The target is a nucleotidyltransferase domain-containing protein from Gemmatimonadota.

Target sequence: MHPAVLERIVRQIVEIAHPERIILFGSAARGEMGPHSDVDLLVVKAGDYLRRALAERIYIELDVDEAVDVVIATPEDLERYGDSFALVYYPALREGREVYRAA

Starting nanobody, numbered sequentially: QVQLVESGGGLVQPGGSLRLSCAASGITISNQNMGWYRQAPGKQRELVARSLYNGGTKYADSVKGRFTISRDNDKSTVYLQMNSLKPEDTAVYYCNIKIYDYDRGKISNSWGQGTQVTVSS

A model of the two together, with the target as the first chain:
Amino acid sequence: MHPAVLERIVRQIVEIAHPERIILFGSAARGEMGPHSDVDLLVVKAGDYLRRALAERIYIELDVDEAVDVVIATPEDLERYGDSFALVYYPALREGREVYRAA
Amino acid sequence: QVQLVESGGGLVQPGGSLRLSCAASGITISNQNMGWYRQAPGKQRELVARSLYNGGTKYADSVKGRFTISRDNDKSTVYLQMNSLKPEDTAVYYCNIKIYDYDRGKISNSWGQGTQVTVSS
């Protein structure tokens, strides 16, 4: 995936969600994207918010040509469940590449 | 379990028309964003048209004025009317739905198997 494309996706998510971190994972992070691959992103946002409302805003407002899968987690979720190999956090935290971190 | 089945592809001469259909099952599409994407051999999959749940539409610049996306929520079906077809439109066309899982707070994509469109003299 071209770096400029990734930057555009990340910038939109930052503007919509104001997260602490974004982690690229899956085939895009490994450089193994096939013709049916999605861009998998873990969006880490702290605070007391309704995940449904945030996910809906991202769902509606994200305006990119690429197919993007977004998983929303709090830092507490990652602390509690990040080592659970049955959950999506595990491959993101182990094999993912951090593509955004707030200052 | 969401399933998308595309149909309506085929071989057509330049300047011709095709209408693609995408039937969705296992989900109500009335509140979902849906789209058509295409992929030519050796190229990345690209957006062709998007139908937003609020009634909005979006098109790639290369197809504006030639392609029209529409939906029939009662039939859980999205259509792509393709007019004035060019050889450059040759690709496998995929239907896409963004799935919003309220219980898990996850947004994901579901894809059909694709339908081949070939525009050749």

All structures and outcomes described here are computed predictions, plausible but unverified by measurement.

For binding to the target, K98I+I107V is predicted to be harmful, so the starting nanobody remains the template. In its CDR3, Lys98 rests against target Tyr59, while Ile107 covers the target's helical Ala55, Ile58 and Tyr59 and shares a backbone hydrogen bond with strand residue Val70. Shorter side chains may cover this patch poorly, but the mutant has no reliable pose to show it.

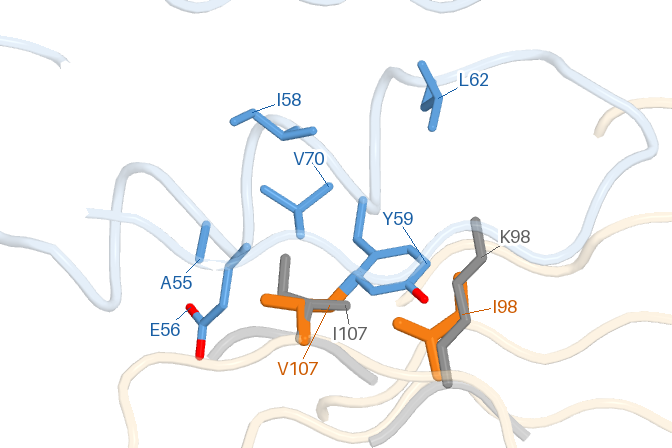
K98I+I107V near target Ile58, Tyr59 and Val70, with old side chains gray, new ones orange and target residues blue. Each close-up shows one of several predicted models, with close polar atoms joined by dashes; a bond that most other predictions lack is treated as absent in the text.

I107L+N109S strengthens predicted binding and becomes the template. Leu107 keeps the backbone bond to target Val70 but trades Ile58 for Glu56. Ser109 still bonds to target Asp69, giving up asparagine's contacts with Asp38 and Val68. The nanobody shifts, bringing its framework Tyr37 against target Ala67, and the gain cannot be assigned to either replacement.

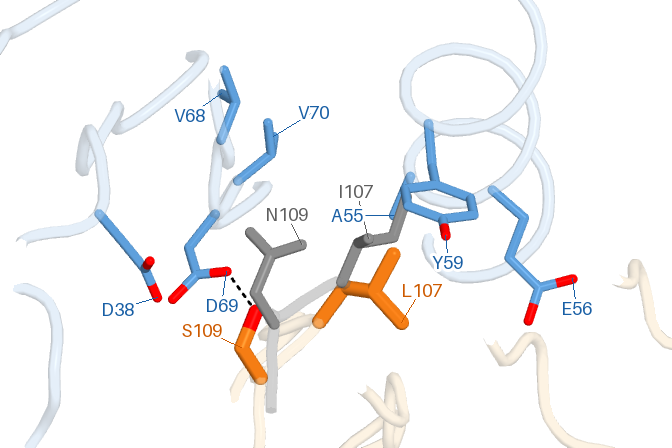
I107L+N109S beside target Glu56, Tyr59, Asp69 and Val70.

The N33G+Y100F+G105L+S109I mutant is expected to bind far more weakly than the template, and its placement is uncertain. It removes the CDR1 side chain touching target Tyr59, along with the hydroxyls suited to bonding with target Arg52 and Asp69. It also adds bulk at Gly105, whose backbone pairs with target Ile72. Any of these could be responsible.

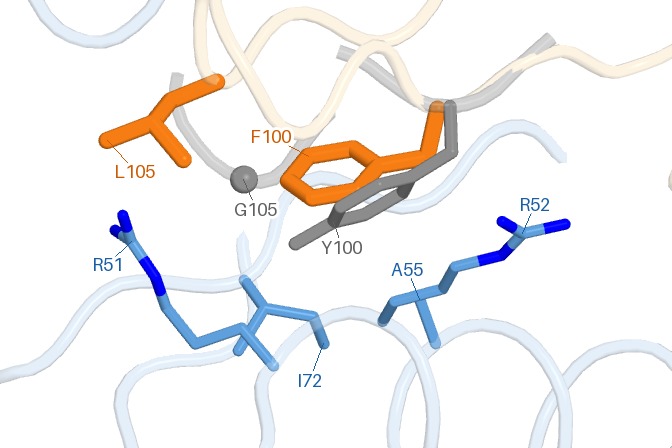
Y100F and G105L laid onto the template's pose, near target Arg51, Arg52 and Ile72.

Swapped into the template, N33H boosts predicted binding and is carried forward. Asparagine at this CDR1 position touches only target Tyr59, whereas histidine also reaches Ile60. The ring probably offers this hydrophobic part of the helix a broader surface while remaining polar.

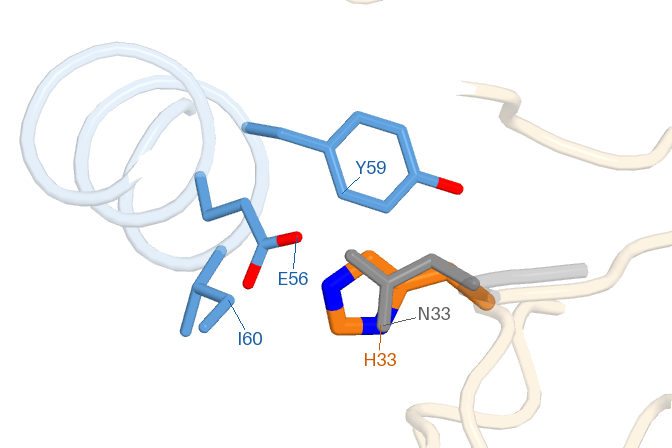
N33H beside target Tyr59 and Ile60.

K106R+L107I is modelled as detrimental to binding and is set aside. Arg106 lies against target Val71 as lysine does, and Ile107 exchanges target Ala55 and Glu56 for Ile58 and Val70. In the shifted pose, the nanobody's His33 gains hydrogen bonding to target Tyr59 but leaves Ile60. These trades do not clearly explain the loss.

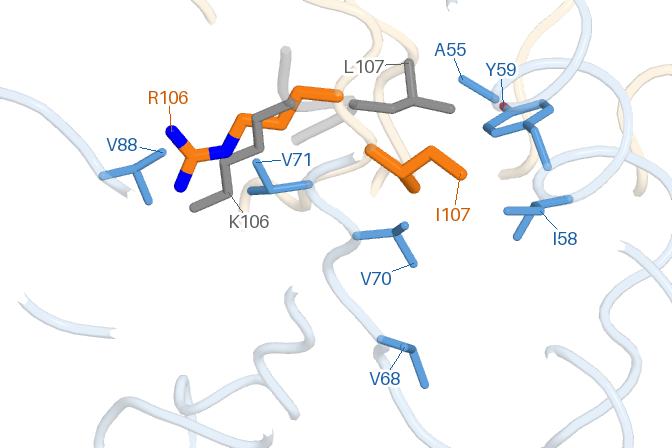
K106R+L107I near target Ile58, Tyr59, Val70 and Val71.

K58M+K98Y+G105I+K106Y greatly weakens predicted binding, leaving no dependable pose. In the template, CDR2 Lys58 bonds to the backbone of target Ile60, and Lys98 forms a salt bridge with target Asp69. Removing positive charge opposite an acidic surface may be costly, as may crowding at position 105, but the effects cannot be separated.

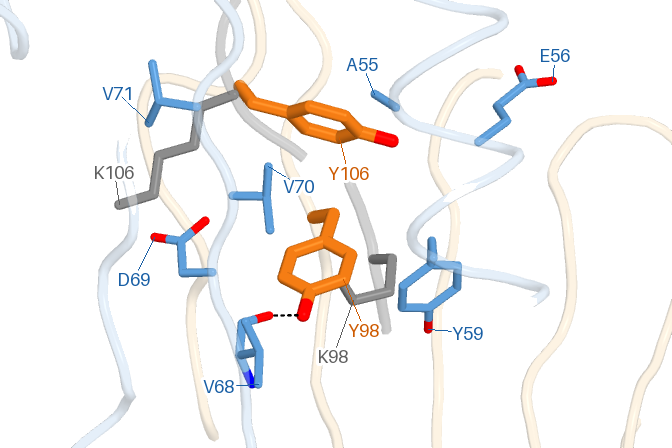
K98Y and K106Y near target Tyr59, Asp69 and Val71.

The N96L+L107W mutant is a much weaker predicted binder than the template. In CDR3, Leu96 only grazes target Tyr59, where asparagine has no lasting contact. Trp107 touches target Ala55 and Glu56 but loses Tyr59, and the loop's backbone bonds to target Asp69, Val70 and Ile72 disappear. The indole seems too large to fit while the loop lies along the strand.

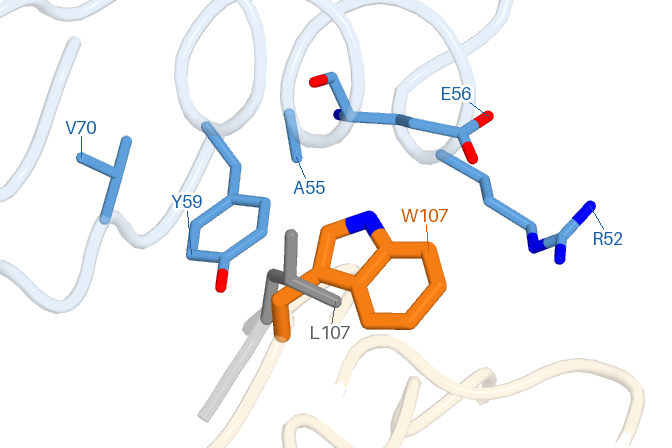
L107W beside target Ala55, Glu56, Tyr59 and Val70.

Introduced together, Q32Y+L107I improves predicted binding and gives the next template. CDR1 Tyr32 brushes target Tyr59, which glutamine does not steadily reach. Ile107 nestles among target Ala55, Ile58, Tyr59 and Val70, and the pose shifts so that His33 hydrogen-bonds to Tyr59. Since L107I fares worse alongside K106R, its value appears to depend on the accompanying residues.

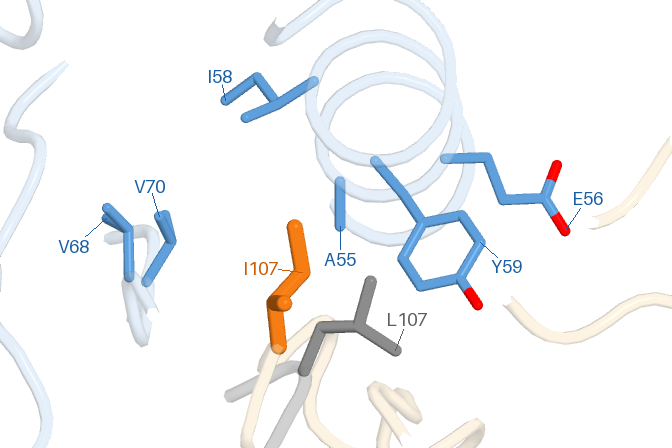
L107I among target Ala55, Ile58, Tyr59 and Val70.

For predicted binding, N31I+Y100S+G105M+S108D is very damaging, and the model cannot place the mutant with confidence. The template's Asn31 and Ser108 make only glancing contacts, but its Tyr100 rests against and bonds to target Glu56. Serine would cover less of the helix, methionine could crowd position 105, and Asp108 could be repelled by target Asp69.

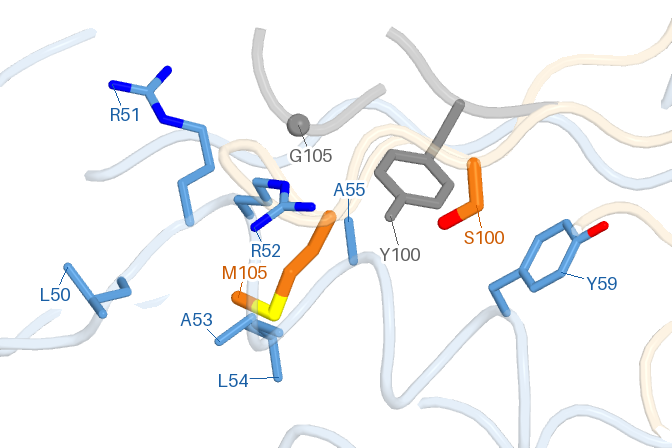
Y100S and G105M laid onto the template's pose, near target Arg51, Arg52 and Ala55.

Y32M+I107M sharply weakens computed binding. Met32 gives up the light contact with target Tyr59. Met107 keeps the backbone bond to target Val70, but its side chain leaves Ile58, Tyr59 and Val70 for Ala55 and Glu56, and His33 loses its bonds to Tyr59. A flexible chain may fill this hydrophobic hollow less well than branched isoleucine.

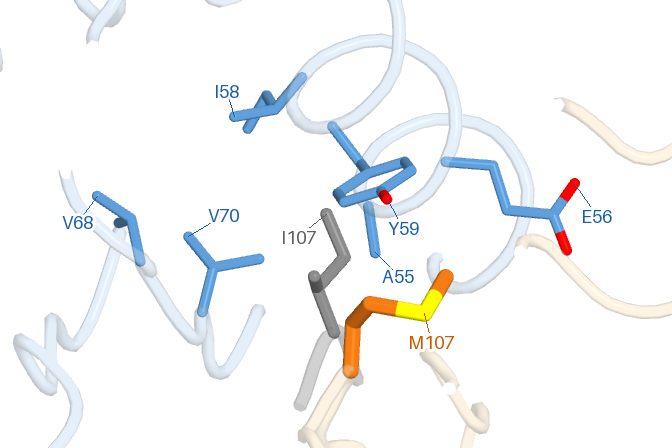
I107M near target Ala55, Glu56, Ile58 and Tyr59.

The I107L+S108R mutant is expected to bind much less well than the template. Leu107 loses target Ile58 and the backbone bond to Val70, while Arg108 finds no steady partner, although the serine it replaces lies near target Asp69. Leucine keeps that backbone bond in earlier templates, so the arginine may share responsibility for the displaced loop.

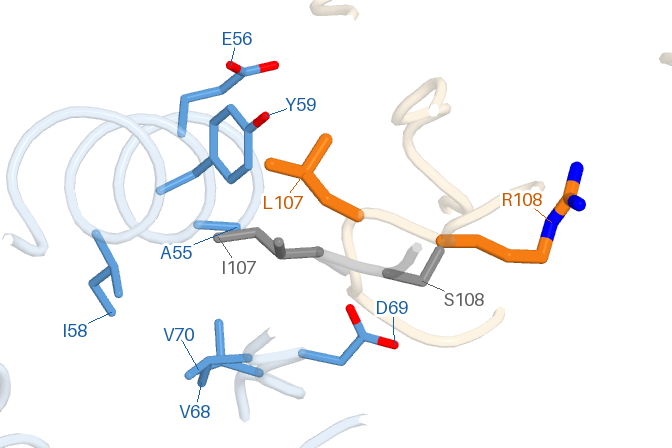
I107L+S108R near target Ile58, Asp69 and Val70.

Placed in the template, K106Y does not appreciably alter predicted binding and is not retained. Tyrosine leans on target Val71 just as lysine does, although the nanobody's Tyr100 loses its bond to target Glu56. This position seems to need nonpolar contact more than charge.

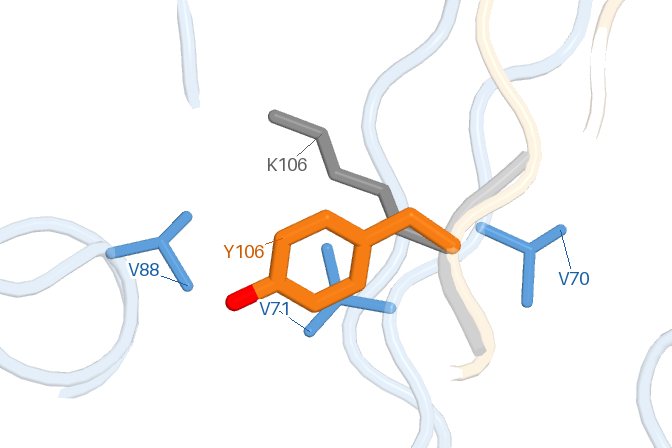
K106Y beside target Val70, Val71 and Val88.

G105R is predicted to be severely harmful to binding. Glycine sits in light contact with target Arg51, Ala55, Val70 and Ile72, where helix and strand adjoin. Arginine presses against Arg51, bringing like charges together. Repulsion probably contributes, and a shortage of space would also fit the poor results of mutants carrying leucine, isoleucine or methionine here.

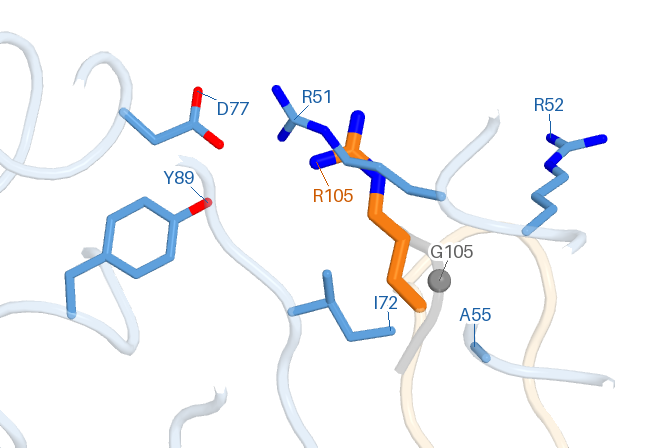
G105R near target Arg51, Ala55 and Ile72.

Y102R+S109R greatly reduces predicted binding and yields no trustworthy pose. In the template's CDR3, Tyr102 lies against target Arg52, and Ser109 bonds through its backbone to target Asp69. Arg102 would face a like charge, while Arg109 may be too long for its site despite the acidic surroundings.

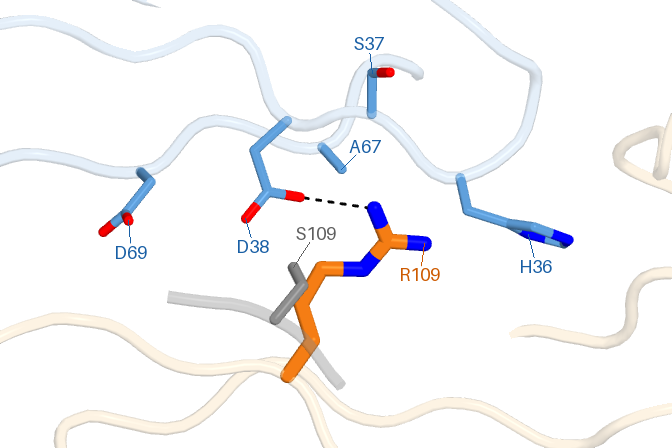
S109R near target Asp38, Ala67 and Asp69.

The K106R+S109N mutant is a stronger predicted binder than the template and replaces it. Arg106 preserves the contact with target Val71. Asn109 keeps serine's backbone bond to target Asp69, adds hydrogen bonds to Asp69 and the Val68 backbone, and touches Asp38 and Ala67. The restored amide is the likelier source of the gain, although it is not tested alone.

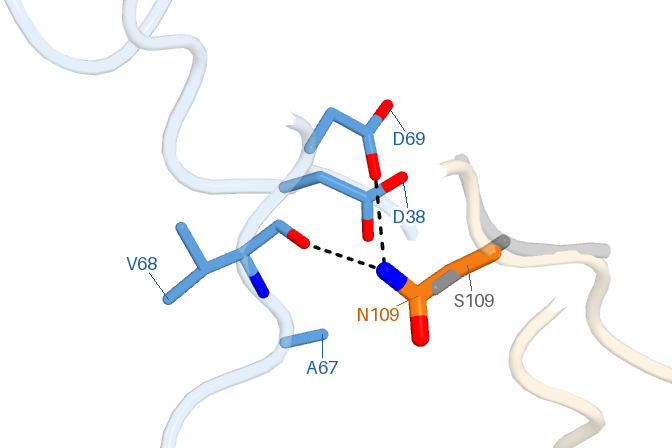
S109N among target Asp38, Ala67, Val68 and Asp69.

Applied to this template, Y100R+R106L strongly impairs predicted binding, and the pose becomes uncertain. The template's Tyr100 spreads across target Arg52, Ala55, Glu56 and Tyr59 and bonds to the Arg52 backbone. Arginine would put a positive charge near Arg52, a plausible liability, though the effect of Leu106 opposite target Val71 is unresolved.

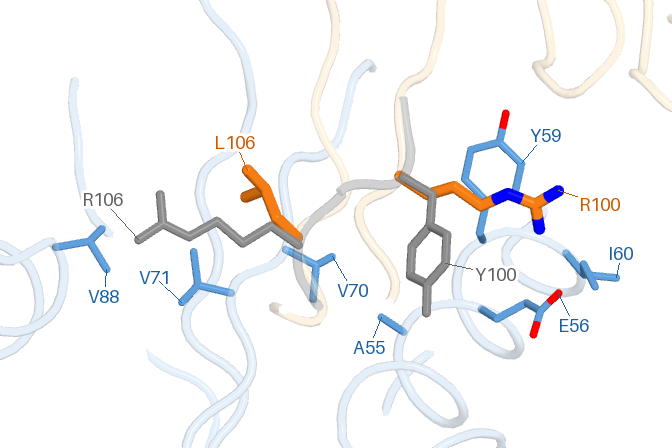
Y100R+R106L laid onto the template's pose, near target Ala55, Tyr59 and Val71.

For binding to the target, Y32W+Y100L+Y102G+G105S is predicted to be beneficial, and all four replacements are kept. Trp32 turns a marginal contact with target Tyr59 into a firm one. Leu100 still covers target Ala55, Glu56 and Tyr59, but it leaves Arg52, as does Gly102. Ser105 settles against target Arg51. Better packing around Tyr59 may outweigh the lost contacts, but no single replacement can be credited.

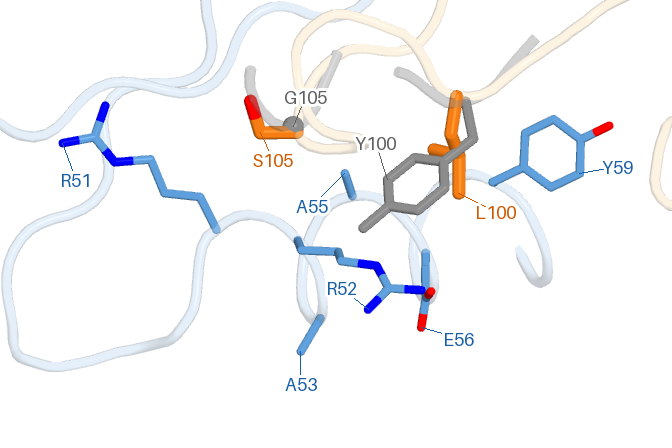
Y100L and G105S near target Arg51, Ala55, Glu56 and Tyr59.

Y53F leaves predicted binding essentially unchanged, and the template keeps its tyrosine. Either ring at this CDR2 position rests against target Ile60, suggesting that the hydroxyl contributes little. A new salt bridge between the nanobody's Lys58 and target Asp65 brings no evident advantage.

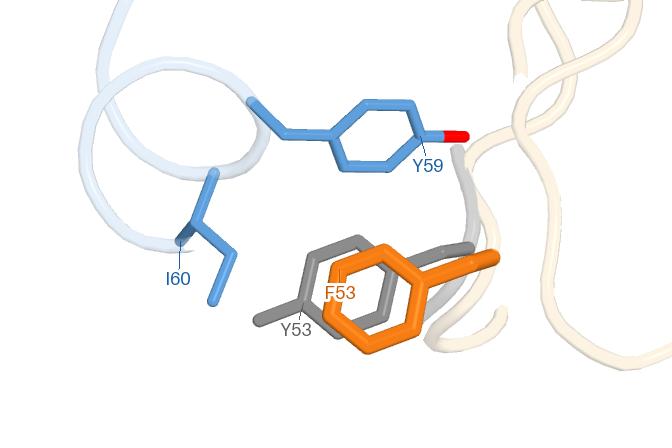
Y53F beside target Tyr59 and Ile60.

The best design carries Q32W+N33H+Y100L+Y102G+G105S+K106R relative to the start. It has a confidently modelled interface and is predicted to bind far better than the starting nanobody.

Its sequence is: QVQLVESGGGLVQPGGSLRLSCAASGITISNWHMGWYRQAPGKQRELVARSLYNGGTKYADSVKGRFTISRDNDKSTVYLQMNSLKPEDTAVYYCNIKILDGDRSRISNSWGQGTQVTVSS

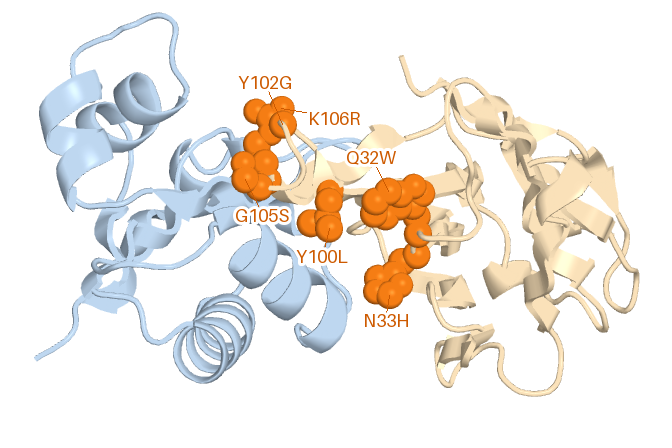
The whole final complex, with the target pale blue, the nanobody pale orange and side chains that differ from the start as orange spheres.

The predictions favor a binder that surrounds target Tyr59 and lays CDR3 along the neighboring strand. Rings at binder positions 32 and 33, the long chain of Lys98 and a hydrophobic residue at 100 enclose Tyr59, while an aromatic at 53 covers target Ile60. Position 107 appears best served by isoleucine, which fits against target Ile58 and Val70 and preserves backbone pairing. Position 109 suits a compact amide that bonds to target Val68 and Asp69. Position 105 should stay small, as glycine or serine, whereas 106 accepts lysine, arginine or tyrosine against target Val71.

The modelled interface also draws on residues left unchanged throughout. The binder's Arg50 and Lys58 meet the target's acidic loop from Asp63 to Asp65, and framework Arg45, Tyr94 and Trp111 engage the target loop from Pro35 to Asp38.

The clearest thing to avoid is arginine at 105, beside target Arg51. With less certainty, because they appear only in combined mutants, the predictions also disfavor other large residues at 105, tryptophan or methionine at 107, bulky residues at 109, arginine at 100, 102 or 108, and loss of Lys98.